Side-chain substitutions in a minibinder directed at Nep1

A protein surface that mixes small nonpolar side chains with long, charged ones asks a binder to cover the former without stranding the latter away from water or a polar partner. The site considered here is such a surface, a largely helical patch on the ribosomal RNA small subunit methyltransferase Nep1 from Thermoproteaceae. All structures and outcomes described below are computed predictions, not laboratory measurements.

Target sequence: MILVLAESALELVPKEIWNHPAVLADARRRGKRPGEILLDRARHHPAMRLLADAKRRGRPDIVHQVLLAFQYSLLAKRGLGKAYIHTRDDYVIAVSPEARVPKNYNNFVALIEQLFALGKVPPKGEPLMELYRKDLATLLQELGGVWAVFHESGARKPLSQMGSELLKSVVVVGGFPHGDFQNKWVVEKAAVVYSLGEESLDAAQVICKAVTAAEVAAGLL

Starting minibinder, 86 residues: MFIFLWDYKTKELKEEEKDNLDEVLEQLIEYYKEYRNDEDISVFIMSDSDDLVPINFKDGEPVFEGIKTEEAKEIYERAKEVLKKQ

Here is the predicted structure of the unmutated complex.
């Protein structure tokens, strides 16, 4: 199973708000410059009213929870899972199956900030995470040009009927807190569109269910 | 300690360093008296440990939000007390 967390709310603090007190305070506390810290709604909310599309931005906690759910799964531990994070600004983070994502949120944020600064972590030797500029279409094409997507418009199927397909698929899940994919073609051109029901689920819940289905199909559960 | 005056309309920042909380609160009272009717103005008090206490204004009254630490809570309670007397 290859996971693509698409249009993720993950970015460094944008230039428009570098001089706002909420950003200055966070940057000073951490011994960094405003442009070196990760945008986080919980920390920078007062400044974010100045940003376009603010409700879709500054949610690295979504990415953290998804990576905790995916990287620590039986699927990933058996070498049957690979994760990619695509950001709303067209960056891609390739996550090694062997990467141990920090369970502490602040340690995770510090790791991602190092990744944005250096392009890879660790900075020397075999990287566990790599950052590069790439749009979603190019990423999906390089992964074979065929994907499934979880979306509310999809046909609802029993989870037991998805596992074999998910295990062998590129699976796209939205990494944003609100709204729909800005890349409309993600749903329109998907090979399969799955729904888990009418109720909106957090990305981490969608990932937990998708991974469990794949684990059962792989005979790991 | 620091006190900031931030204008969301102009994106202008006025920063003042103060020796102690009493001096910060004196400046807060001056900003309150001048800006209490301007919803585009926010005041921020930053502690010596860089915790931030935002103070906004709505309908001529102070609004206190975002208290996250015990140090910030102390600053919040002191700020609330002095502005009530105005």

In the starting complex, binder residues Phe4, Trp6, Leu13, Phe44 and Leu52, spread over four strands, gather around target Pro21. Each variant is made from the best design so far, called the incumbent, and is compared with it. All mutations are in the binder.

The mutation p.Phe44Asn replaces a ring in the third strand that rests against target His20, Pro21 and Pro46. It is predicted to be severely damaging, and the starting design remains the incumbent. The variant cannot be placed reliably on the target, so its contacts are unknown. Loss of the broad aromatic surface is a plausible cause.

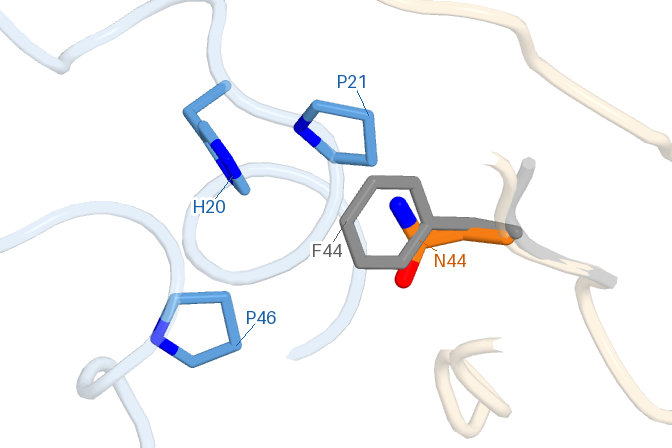
The p.Phe44Asn variant laid onto the earlier design's pose, with the old side chain in gray, the new one in orange and target His20, Pro21 and Pro46 in blue. Each close-up shows one of several predicted models, with close polar atoms joined by dashes; a bond that most other predictions lack is treated as absent in the text.

At the same position, p.Phe44Val exchanges the ring covering target His20, Pro21 and Pro46 for a small, branched hydrocarbon. This variant is expected to be a much weaker binder and is set aside. Again no dependable binding arrangement emerges, which suggests that nonpolar character alone is insufficient here.

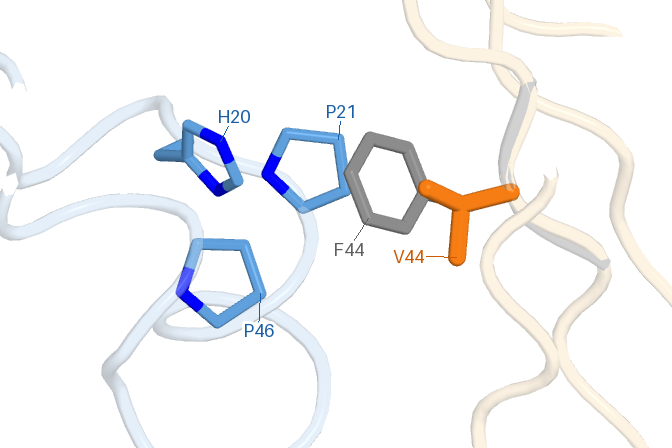
The p.Phe44Val variant laid onto the earlier design's pose, beside target His20, Pro21 and Pro46.

In the second strand, p.Glu15Phe puts an aromatic ring in place of a carboxylate that only grazes target Arg28. The change is predicted to be damaging, and Glu15 stays. The modelled complex is too uncertain to assign new contacts, but removing a negative charge near the arginine may forfeit some electrostatic attraction.

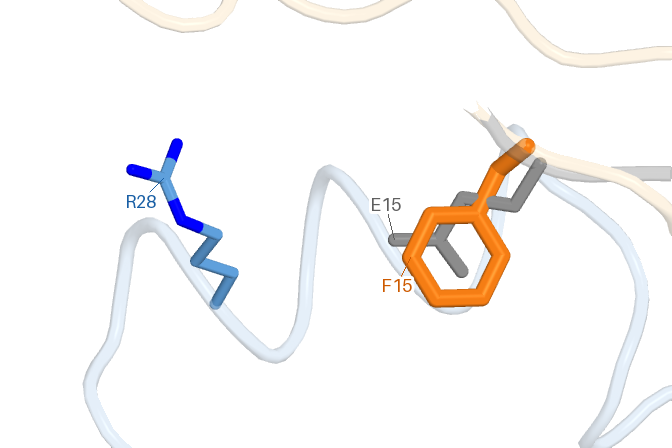
Close-up of p.Glu15Phe with target Arg28.

The loop mutation p.Lys68Phe removes a lysine that hydrogen-bonds to the backbone of target Ala42. It is predicted to be tolerated, with no clear gain, so the incumbent is unchanged. Phe68 makes no persistent contact with the target, implying that the lysine's hydrogen bond contributes little.

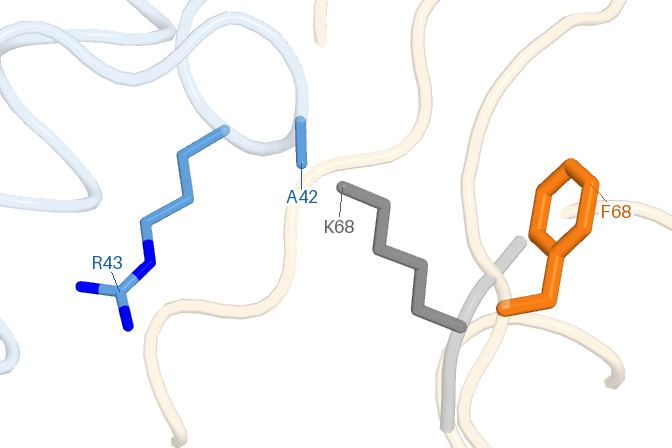
Close-up of p.Lys68Phe with target Ala42 and Arg43.

With p.Glu15Gln, the glutamate at the fringe of target Arg28 becomes a neutral amide of similar size. A weaker binder is expected, and the mutation is not kept. Gln15 has no lasting contact with the target. Since both replacements at this position remove the charge, and this one largely preserves shape, the charge is probably what matters.

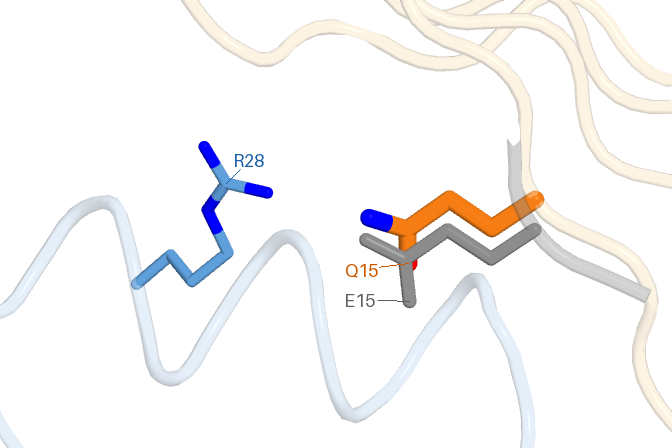
Close-up of p.Glu15Gln with target Arg28.

In the first strand, p.Trp6Phe reduces the size of an aromatic side chain that lies against target Asn19, His20, Pro21 and Leu50. The mutation is predicted to be advantageous, and this variant becomes the incumbent. Phe6 keeps the contacts with His20, Pro21 and Leu50 but leaves Asn19, to which binder Lys11 now makes a backbone hydrogen bond. The smaller side chain may let the neighbouring strand settle against the target loop.

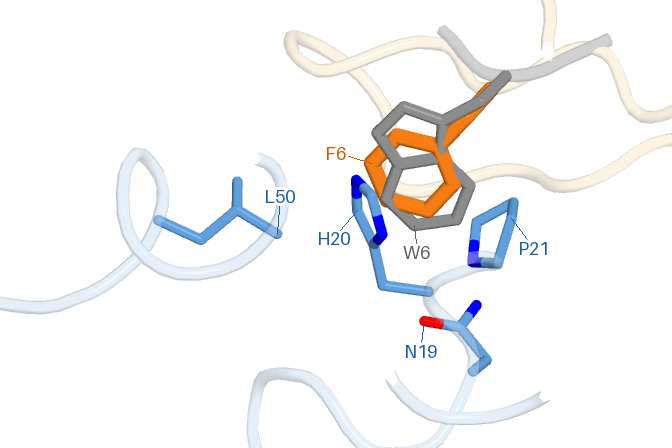
Close-up of p.Trp6Phe with target Asn19, His20, Pro21 and Leu50.

The adjacent mutation p.Asp7Asn neutralizes a first-strand residue that has no consistent contact with the target. It is predicted to be tolerated but brings no benefit, and Asp7 is retained. Asn7 likewise stays clear of the target, which probably explains the indifference.

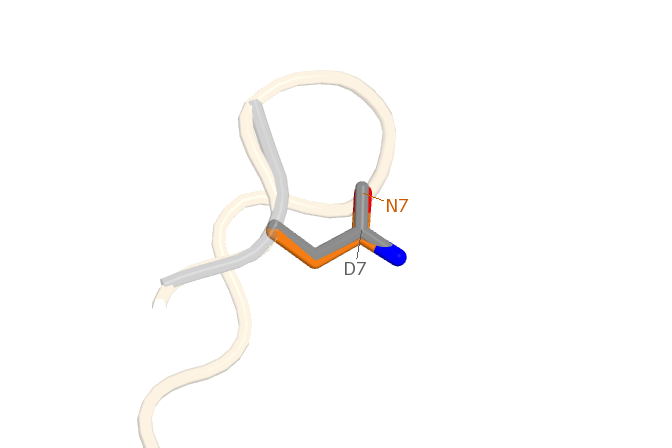
Close-up of p.Asp7Asn, with no target residue near enough to be drawn.

In the fourth strand, p.Asp50Phe replaces an aspartate that, in the incumbent, forms a salt bridge with target Arg28. The variant is expected to be a stronger binder and takes over, carrying both Phe6 and Phe50. The new residue lies against target Arg28 and Arg29 and makes a backbone hydrogen bond to Arg29, while binder Glu15 gains a salt bridge to Arg28. Binder Phe2 loses contact with Arg28, and binder Lys68 loses its hydrogen bond to target Ala42. Arginine offers methylene groups and a flat guanidinium to an aromatic ring, so the gain may come from adding this packing while Glu15 supplies the countercharge.

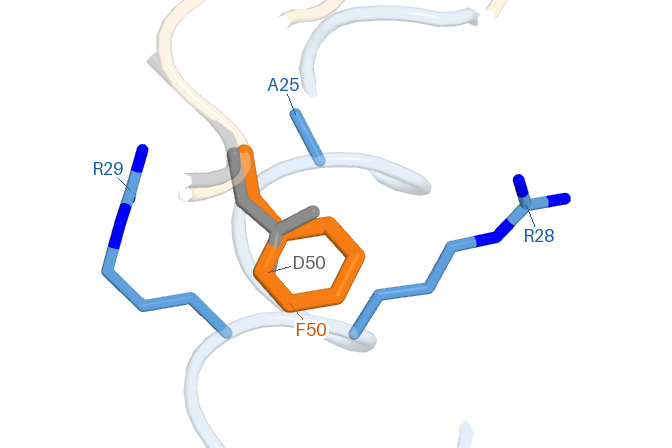
Close-up of p.Asp50Phe with target Ala25, Arg28 and Arg29.

The mutation p.Tyr8Phe deletes the hydroxyl of a loop tyrosine that hydrogen-bonds to target His20 and the backbone of target Pro46, and whose ring touches target His20, Arg49 and Leu50. This is predicted to be highly damaging, and Tyr8 is kept. Phe8 preserves the ring contacts but makes neither hydrogen bond. The hydroxyl therefore appears to be a key anchor, perhaps satisfying polar groups that the interface shields from water.

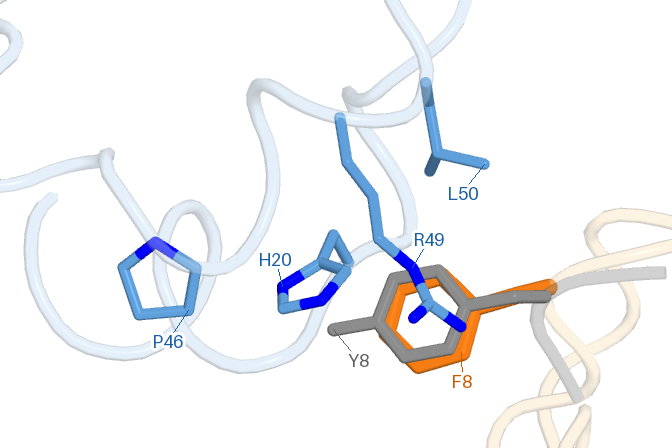
Close-up of p.Tyr8Phe with target His20, Pro46, Arg49 and Leu50.

Back in the third strand, p.Phe44Ile substitutes a bulky aliphatic side chain for the ring that meets target His20, Pro21 and Pro46. The result is expected to be a far weaker binder, and the incumbent stands. Ile44 reaches only Pro21. Together with the asparagine and valine variants, this suggests that the position needs the reach and flat face of phenylalanine.

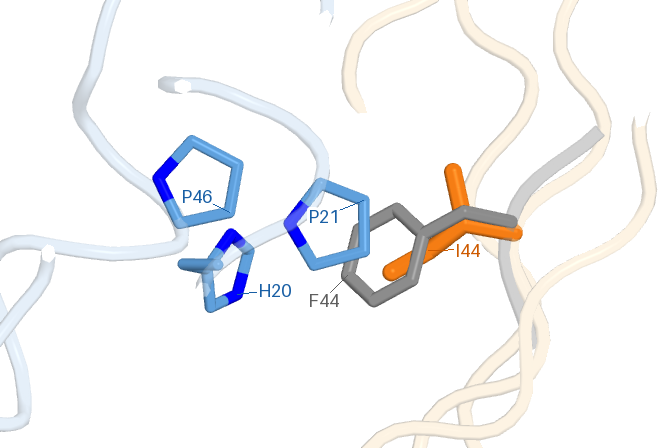
Close-up of p.Phe44Ile with target His20, Pro21 and Pro46.

The mutation p.Phe6Val shortens the first-strand side chain that contacts target His20, Pro21 and Leu50. It is predicted to be tolerated, without displacing the incumbent. Val6 still meets His20 and Pro21 but not Leu50. Nearby, binder Phe4 gains target Leu24, binder Met46 gains Pro21, binder Leu13 shifts from Pro21 to His20, and binder Tyr8 loses its packing against His20. These adjustments may offset one another, and an aromatic ring seems dispensable at position 6.

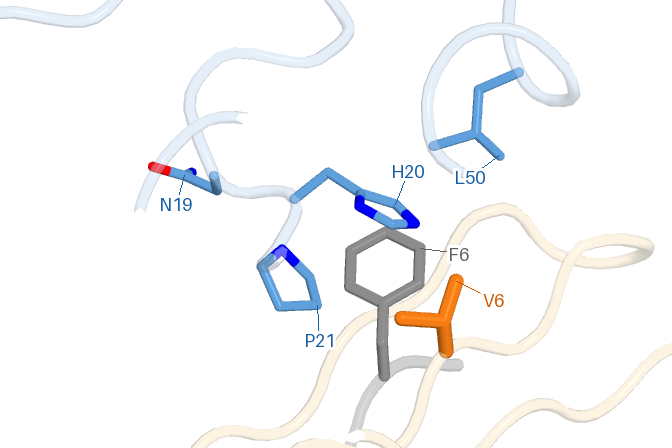
Close-up of p.Phe6Val with target Asn19, His20, Pro21 and Leu50.

In the fourth strand, p.Pro54Glu replaces a proline that makes no sustained contact with the target. The change is predicted to be advantageous, and Glu54 joins Phe6 and Phe50 in the incumbent. The glutamate merely brushes target Pro46, so contacts do not explain the gain. Proline lacks an amide hydrogen and constrains the backbone, and its removal may allow a more regular strand.

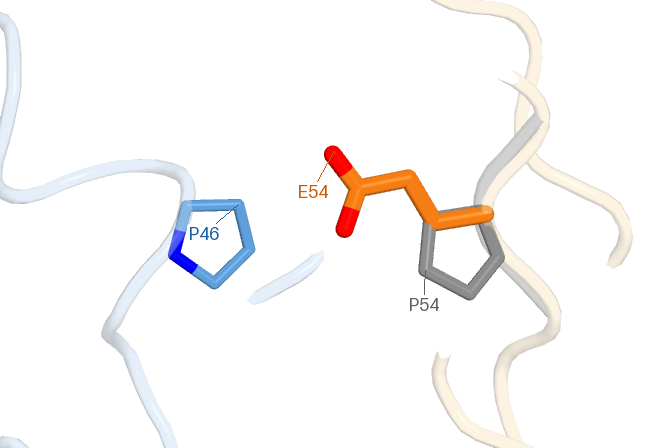
Close-up of p.Pro54Glu with target Pro46.

On the same strand, p.Asp51Val puts a nonpolar side chain in place of an aspartate in marginal contact with target Arg29. This variant is expected to be a weaker binder and is dropped. Val51 does not hold any contact with the target, and binder Leu52 loses its contact with target Pro21. Either the missing charge near the arginine or a shift of the strand could be responsible.

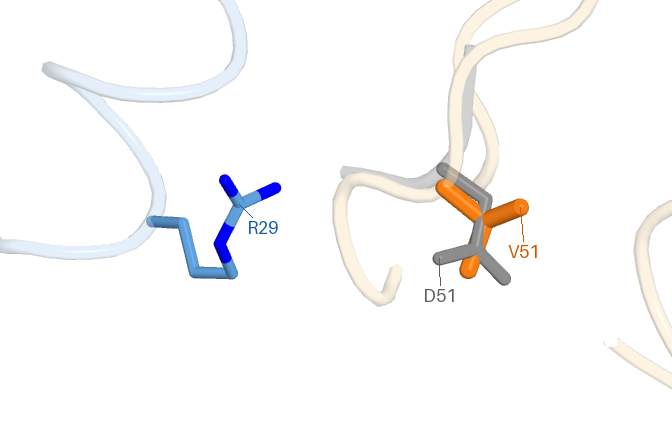
Close-up of p.Asp51Val with target Arg29.

In the second strand, p.Leu13Pro replaces a leucine that sits against target Pro21. The mutation is predicted to be strongly damaging, and Leu13 remains. Pro13 touches target Asn19 instead, binder Lys11 loses its backbone hydrogen bond to Asn19, and binder Leu52 parts from Pro21. The spread of these losses suggests that proline distorts the strand as well as removing a nonpolar contact.

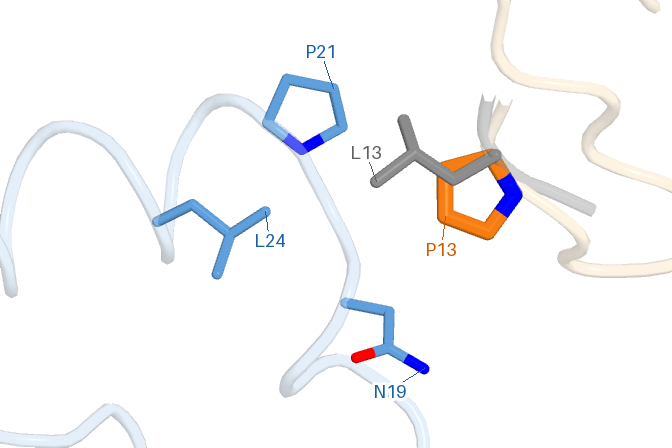
Close-up of p.Leu13Pro with target Asn19, Pro21 and Leu24.

The mutation p.Glu54Ala trims the fourth-strand glutamate that skims target Pro46 to a methyl group. It is predicted to be tolerated, with essentially no change, and Glu54 is retained. Ala54 has no stable target contact. The earlier gain at this position thus probably reflects the removal of proline more than any property of glutamate.

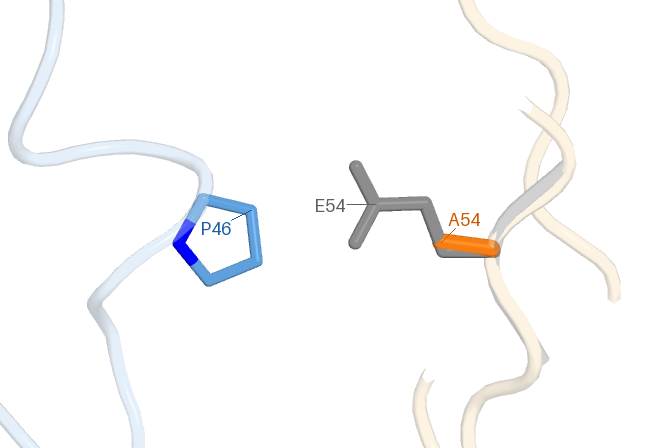
Close-up of p.Glu54Ala with target Pro46.

The best design overall carries p.Trp6Phe, p.Asp50Phe and p.Pro54Glu. It is expected to be a much stronger binder than the starting design, and its interface is modelled with confidence.

Final sequence: MFIFLFDYKTKELKEEEKDNLDEVLEQLIEYYKEYRNDEDISVFIMSDSFDLVEINFKDGEPVFEGIKTEEAKEIYERAKEVLKKQ

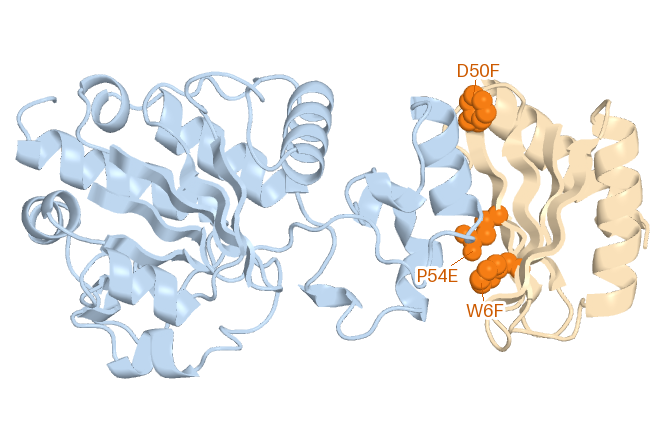
The whole final complex, with the target in pale blue, the binder in pale orange and the side chains introduced by p.Trp6Phe, p.Asp50Phe and p.Pro54Glu as orange spheres.

For this target, the predictions favor a nonpolar strand surface around target His20 and Pro21, anchored by phenylalanine at binder position 44 and by tyrosine at position 8, whose hydroxyl appears to secure target His20 and the Pro46 backbone. Binder position 6 suits a nonpolar residue smaller than tryptophan, with phenylalanine and valine about equal. Binder Phe4, Leu13, Met46 and Leu52 complete the modelled packing and the Lys11 backbone engages target Asn19, although of these only Leu13 is probed by a mutation.

Beside target Arg28 and Arg29, the predictions favor an aromatic ring at binder position 50 together with acidic residues at positions 15 and 51. Binder positions 7 and 68 accept the substitutions tried, and position 54 takes glutamate or alanine equally well. The changes to avoid, by these predictions, are a smaller, nonaromatic side chain at 44, loss of the hydroxyl at 8, uncharged replacements at 15 or 51, and proline at strand positions 13 and 54.